The target is a TRAM domain-containing protein from Yersiniaceae: MDEALFERALTLLTPAPQSGDRVLLVTVPTGTPPESHQLVVRITGLNAGHYVGEVVETDVIEPPAQPGKYRPGEEVIFLREHVQGRVG

The starting design is a 92-residue minibinder: SNREELDNLIEKIREILKGTEFKKYAEEIQKKTKAMEGKVPSKAFLKLQKISRMIVRMARLDPEDPKDKKKIKQYKERIRKLIDEILEIVNQ

Folding the sequences together gives this model.
Amino acid sequence: MDEALFERALTLLTPAPQSGDRVLLVTVPTGTPPESHQLVVRITGLNAGHYVGEVVETDVIEPPAQPGKYRPGEEVIFLREHVQGRVG
Amino acid sequence: SNREELDNLIEKIREILKGTEFKKYAEEIQKKTKAMEGKVPSKAFLKLQKISRMIVRMARLDPEDPKDKKKIKQYKERIRKLIDEILEIVNQ
Repeated sequence: MDEALFERALTLLTPAPQSGDRVLLVTVPTGTPPESHQLVVRITGLNAGHYVGEVVETDVIEPPAQPGKYRPGEEVIFLREHVQGRVG
Repeated sequence: SNREELDNLIEKIREILKGTEFKKYAEEIQKKTKAMEGKVPSKAFLKLQKISRMIVRMARLDPEDPKDKKKIKQYKERIRKLIDEILEIVNQ
């Protein structure tokens, strides 16, 4: 079962993002208290129908009591439908 | 102009914040914020996307539930701050 780490976008981004594109992801609120981030991710590749990217920038949507869990340089794997938009 | 488009969007968001009908407007706001890509500085665009996400989250809340009312109030305060930050960025 593929647990949803990222929220699905309202509409599918068209055209499909490509390697080198910077895209926006939003993490599903998790934890107690809930933690959620907005991530700018640079797509580094496509693997078995999934996007692979490197986190470039993070910003907190739901402030945690503890430091956030995403850092620049981290690798993330996501689906096209998780992409909220492009960041130019 | 891109600035006029941004100002219209901000005014729409401020009007939405006066009520609790977030489901009615969530899709429209998401489309309008995506359309701002490349029309405002990237930092302002990211803040607009954050606002859009908060509206989507408020749309999932029950405005008659006391716990959700508190969350809605908190989101509205945060959105107002984000609007101020966007305007600071674009006003230079």

The site spans strands and loops of the target. The strands carry nonpolar L24, V26, V40 and I61 alongside acidic E57, D59 and E62, while the loops supply E7, L10, T11 and the stretch from Q84 to G88. The binder faces them mainly with its second, third and fourth helices.

All structures and outcomes here are computed, with each change judged from a predicted interface and none measured. Each step alters the best design so far, called the parent sequence.

The first step is L46→N, in the binder's third helix. The leucine rests against target V40 and V87, and its backbone hydrogen-bonds to target Q38. The variant comes out far behind in the prediction, and the parent sequence stays. The binder can no longer be placed reliably, perhaps because a small polar amide is a poor partner for two valines.

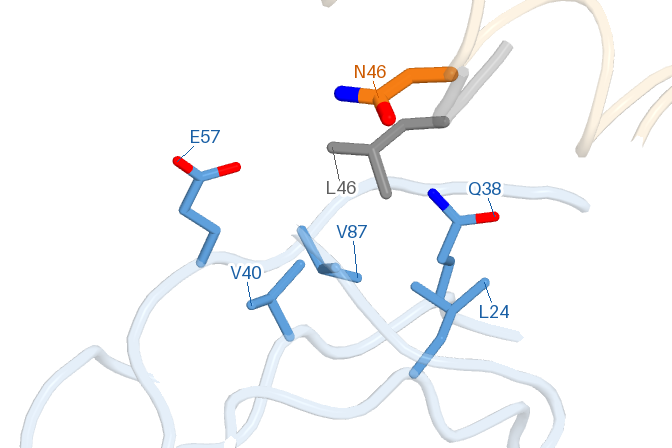
Binder change L46→N near target Q38, V40 and V87, with the old side chain in gray, the new one in orange and target residues in blue. Throughout, dashed lines are the polar contacts of just the one model drawn; the text follows the consensus of the predictions, so the two can differ.

The next step pairs S42→K with R53→Q, both in the third helix. The serine only grazes target G88, while the arginine forms a salt bridge with target E7, hydrogen-bonds to Q84 and lies over V26 and I61. The prediction puts this pair far ahead, and it becomes the parent sequence. The lysine pairs with target E57 and touches V87, although it sits near positively charged R22. The glutamine keeps contact with target V26 and I61. Added contact at position 42 or an easier fit at 53 could be responsible, and the two cannot be separated.

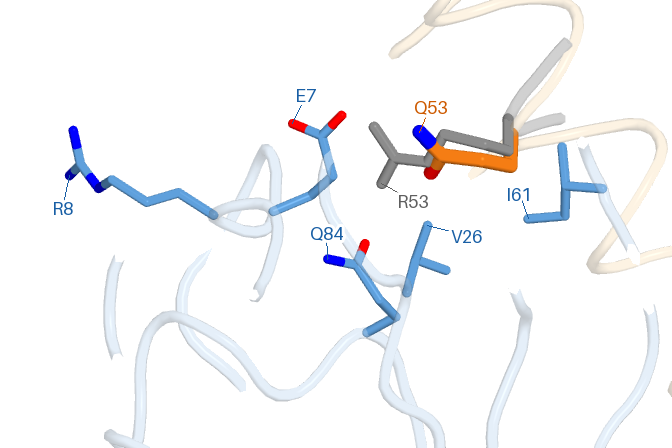
Binder change R53→Q, with target E7, V26, I61 and Q84.

Q49→G removes a third-helix side chain that leans on target L24. This design comes out ahead and is carried forward. The glycine only brushes target Q38, and binder K50 loses its backbone hydrogen bond to that residue. The contacts do not explain the gain, and glycine usually costs a helix some stability.

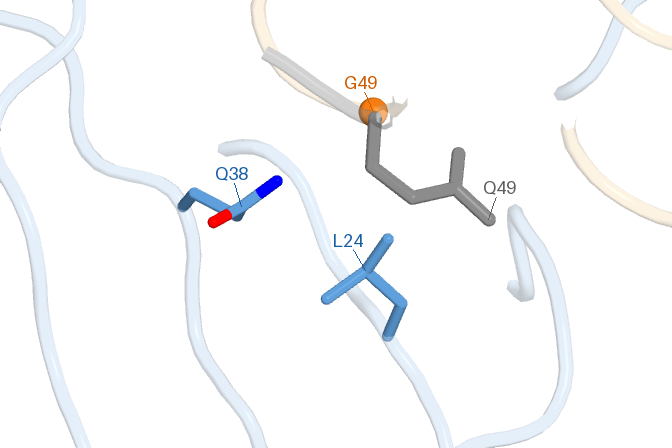
Binder change Q49→G, with target L24 and Q38.

Farther along the same helix comes R57→I. The arginine forms salt bridges with target E7 and E62, hydrogen-bonds to S36 and the backbone of T27, and rests on P29. The result falls far behind in the prediction, so arginine stays. Isoleucine makes only glancing contact with target I61 and E62. A short, branched hydrocarbon probably cannot replace a long side chain whose charged tip donates hydrogen bonds in several directions.

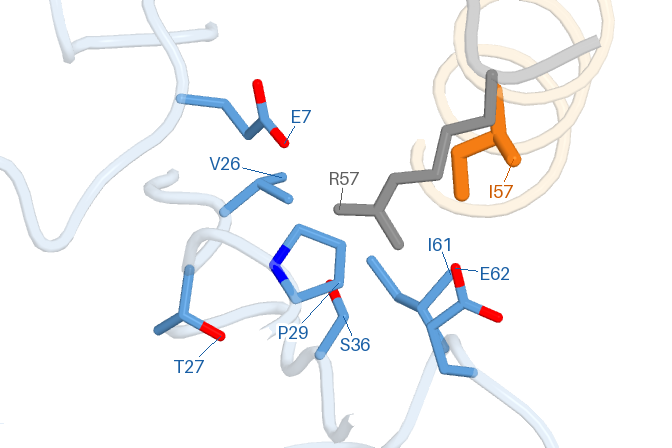
Binder change R57→I, with target E7, T27, P29, S36 and E62.

In the fourth helix, R78→K replaces an arginine that pairs with target E62 and hydrogen-bonds to the backbone of I61. The variant comes out about level, and the parent sequence is retained. Lysine scarcely reaches target E62 and P63, which suggests that the arginine's bonds here add little.

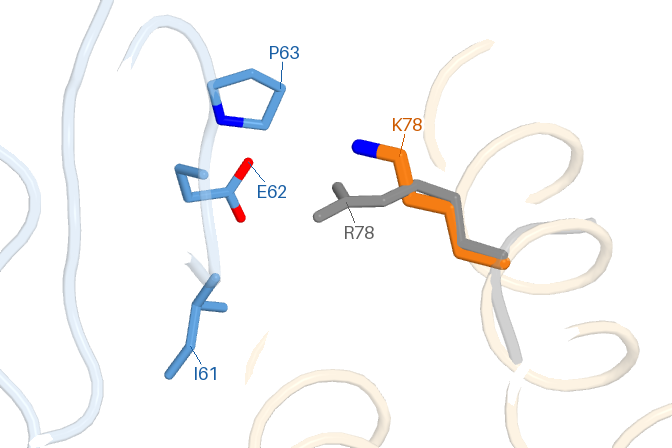
Binder change R78→K, with target I61, E62 and P63.

G49→Q and Q53→F are tried together. In the parent sequence, the glycine skims target Q38 and the glutamine lies on target V26 and I61. The pair lands far behind and is dropped. The restored glutamine meets target L24 again, and the phenylalanine touches target E7, V26, I61 and Q84, but the binder's second helix loses contacts with target L10 and Q84. Undoing the favorable glycine probably explains some of the loss, and the bulky ring may add to it.

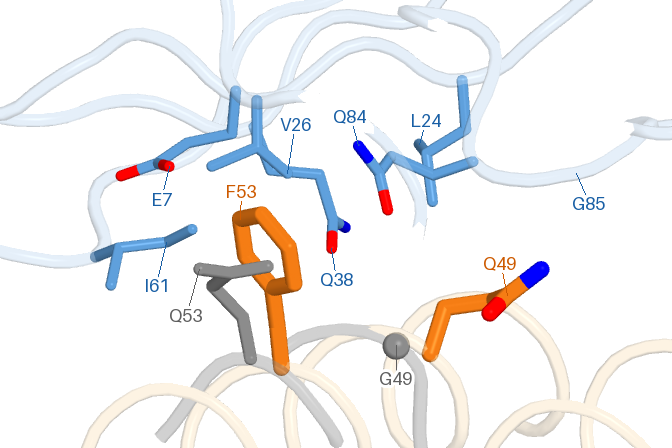
Binder changes G49→Q and Q53→F, with target E7, L24, V26, Q38, I61 and Q84.

K34→N alters the second helix, where the lysine hydrogen-bonds to target T11 and lies against Q84 and G85. In the prediction this change comes out ahead, and it joins the parent sequence. The asparagine hydrogen-bonds to the backbone of target Q84, while binder E27 loses its contact with target L10. A short, neutral amide may suit this loop better than a long, flexible lysine, even though it touches less of the target.

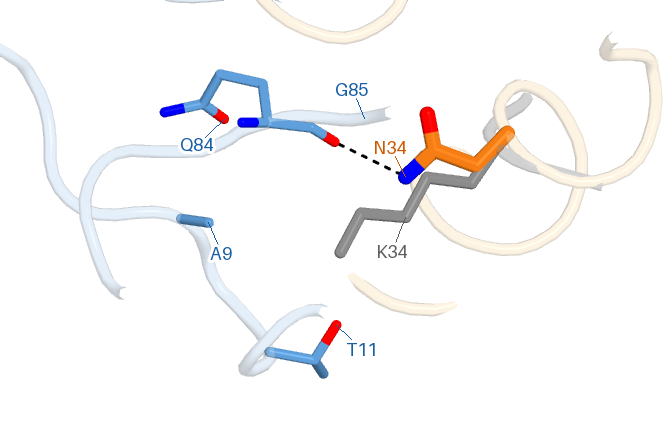
Binder change K34→N, with target T11, Q84 and G85.

Y75→F takes the hydroxyl off a fourth-helix tyrosine that both touches and hydrogen-bonds to target E62. The variant comes out behind and is set aside. The ring still meets target E62, but the hydrogen bond is gone, and binder K71 replaces binder R78 as that glutamate's salt-bridge partner. Since the two side chains differ only by the hydroxyl, its bond is the likely advantage of tyrosine.

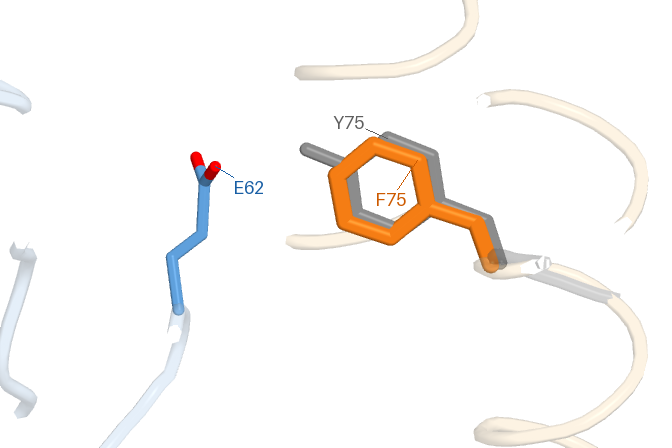
Binder change Y75→F, with target E62.

Another step combines L46→K with R57→E. The leucine covers target V40 and V87, and the arginine links target E7 and E62. The prediction leaves this design far behind, and neither change is kept. No dependable arrangement of the complex emerges. A charge on the valine patch and an acid between two acids are both plausible causes, with their shares unknown.

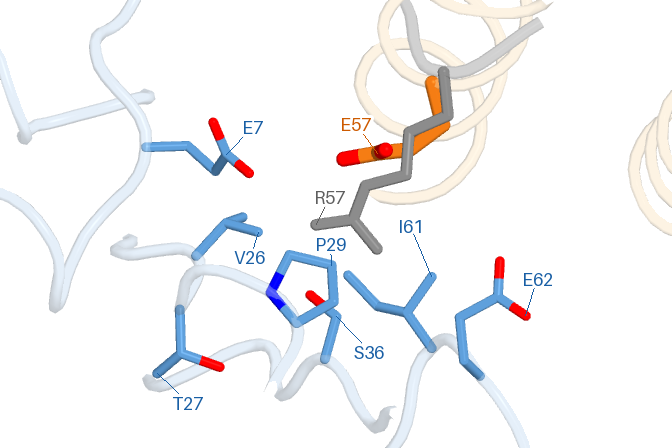
Binder change R57→E, with target E7, S36 and E62.

L46→Y comes with R60→S, also in the third helix. The leucine sits on target V40 and V87, and the arginine forms a salt bridge with target E7. Together they come out far behind, leaving the parent sequence as it is. Tyrosine keeps the leucine's contacts and also reaches target L24 and E57, but binder K42 loses its hold on target E57 and V87. The serine finds no lasting partner. Crowding by the ring, loss of the bridge to target E7, or both could account for the result.

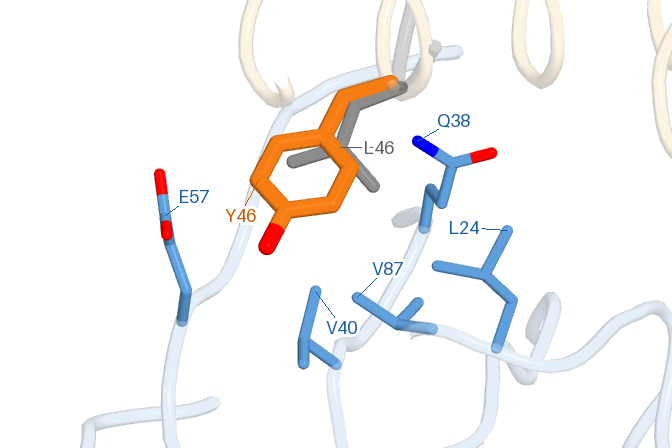
Binder change L46→Y, with target L24, Q38, V40, E57 and V87.

E27→A trims a second-helix glutamate that rests against target T11. The prediction is essentially unchanged, and the glutamate stays. Alanine just brushes target L10, so this position seems to ask little of its side chain.

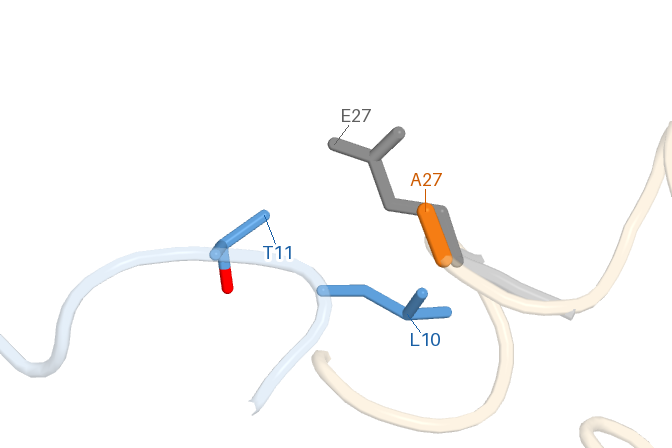
Binder change E27→A, with target L10 and T11.

R57→K exchanges one positive residue for another, at the position that contacts target E7, T27, P29, S36 and E62. The lysine variant trails far behind the parent sequence and is discarded. It hydrogen-bonds to target S36 and touches I61, but the salt bridges and the bond to the T27 backbone disappear. Charge alone appears insufficient: the reach and broad, flat guanidinium group of arginine probably let it engage these partners at once.

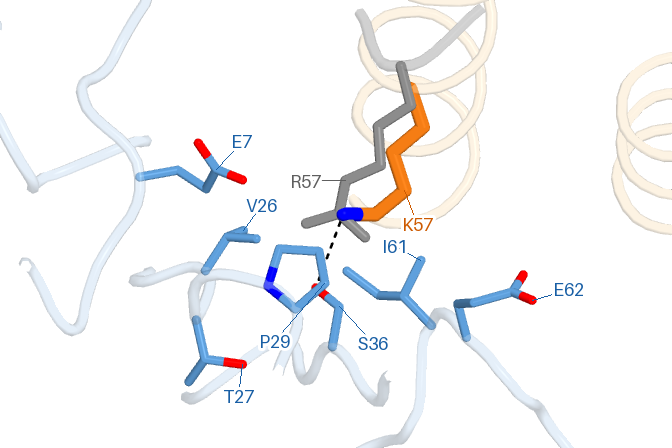
Binder change R57→K, with target E7, T27, S36, I61 and E62.

The following step joins K42→N to R57→I. The lysine contacts target E57 and V87, while the arginine bridges target E7 and E62. This combination comes out far behind in the prediction and is not adopted. Asparagine hydrogen-bonds to the backbone of target G88, and isoleucine hardly reaches target I61. R57→I already produces a large loss by itself, so it is the likely main cause, and little can be concluded about the asparagine.

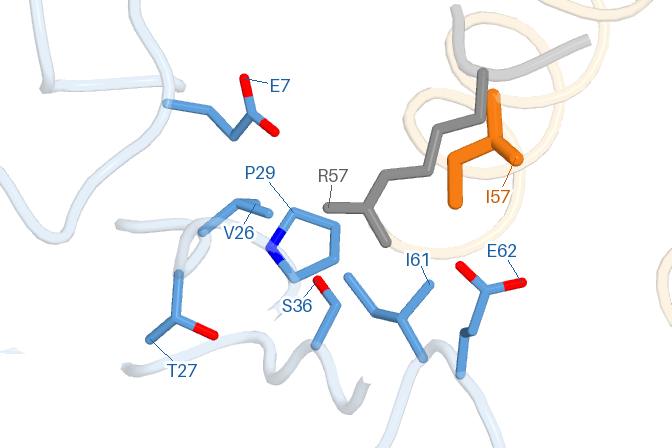
Binder change R57→I, with target E7, P29, S36, I61 and E62.

E37→S falls in the binder loop between the second and third helices, where the glutamate hydrogen-bonds to the backbone of target G88. The two designs come out roughly even, and the parent sequence stands. Serine bonds to the backbone of target R86 and G88, suggesting that a small polar residue serves about as well as an acid here.

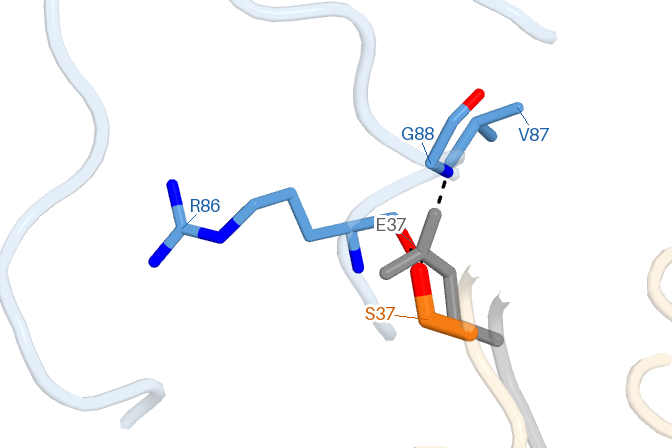
Binder change E37→S, with target R86, V87 and G88.

Q53→R is paired with R57→A. The glutamine lies over target V26 and I61, and the arginine at 57 reaches target E7, E62 and their neighbors. The prediction places the variant far behind, and both changes are dropped. The binder has no well-defined position on the target. An arginine one turn away apparently cannot stand in for the one removed, though either change may contribute to the loss.

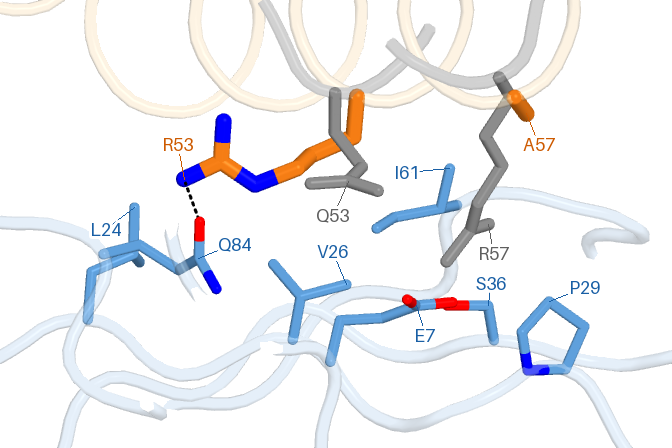
Binder changes Q53→R and R57→A, with target E7, V26, P29, S36, I61 and Q84.

K42→E reverses the charge of a lysine that pairs with target E57, touches V87 and sits close to R22. The outcome is about level in the prediction, so lysine remains. Glutamate makes the mirror arrangement, pairing with target R22 while lying near E57, and it still touches V87. Each charge seems to trade an attraction against a repulsion, leaving neither with an advantage.

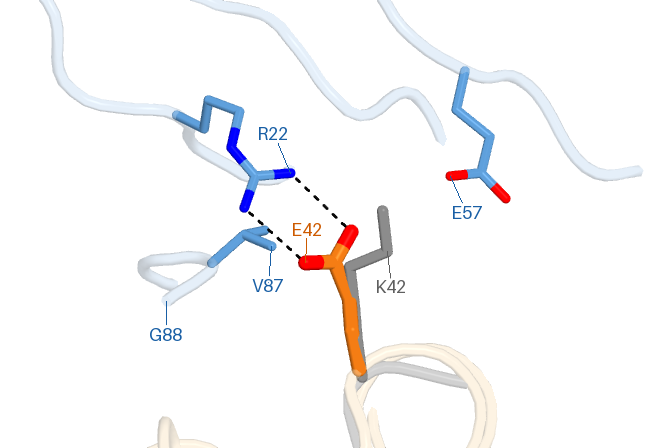
Binder change K42→E, with target R22, E57 and V87.

The best design overall carries S42→K, R53→Q, Q49→G and K34→N. It comes out far ahead of the starting design in the prediction, with a confidently modelled interface: SNREELDNLIEKIREILKGTEFKKYAEEIQKKTNAMEGKVPKKAFLKLGKISQMIVRMARLDPEDPKDKKKIKQYKERIRKLIDEILEIVNQ

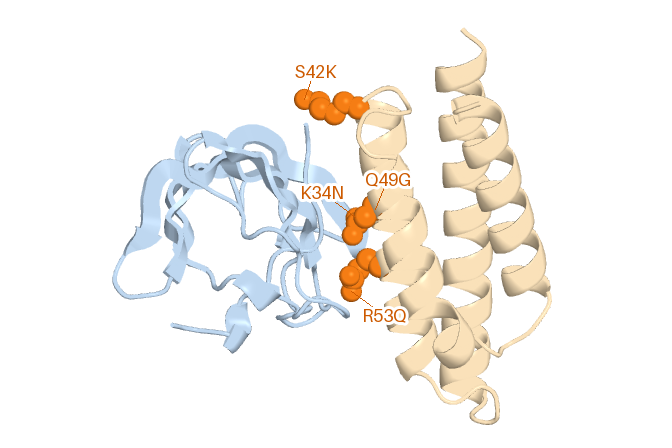
The whole final complex, with the target in pale blue, the binder in pale orange and the side chains that differ from the start as orange spheres.

Against this target, the predictions favor a binder anchored through its third helix. Binder position 57 calls for arginine, reaching target E7, E62, S36 and the T27 backbone, and even lysine falls far short. Position 46 favors leucine on target V40 and V87. Asparagine there is strongly disfavored, while lysine and tyrosine appear only in paired changes that fall far behind. In the fourth helix, tyrosine at 75 is preferred, probably for its hydrogen bond to target E62. Binder K50 also pairs with target D59, but its contribution is untested.

Around these anchors, the predictions favor smaller residues at binder positions 49 and 34, namely glycine and asparagine. They also favor lysine at 42 together with glutamine at 53, although glutamate does about as well at 42. Binder positions 27, 37 and 78 tolerate the substitutions tried. The things to avoid are a polar group on the target's valine patch, loss of the hydroxyl at binder position 75 and replacement of the arginine at 57. Large rings at 46 or 53 also deserve caution, since the designs carrying them gain local contacts yet come out far behind in the prediction.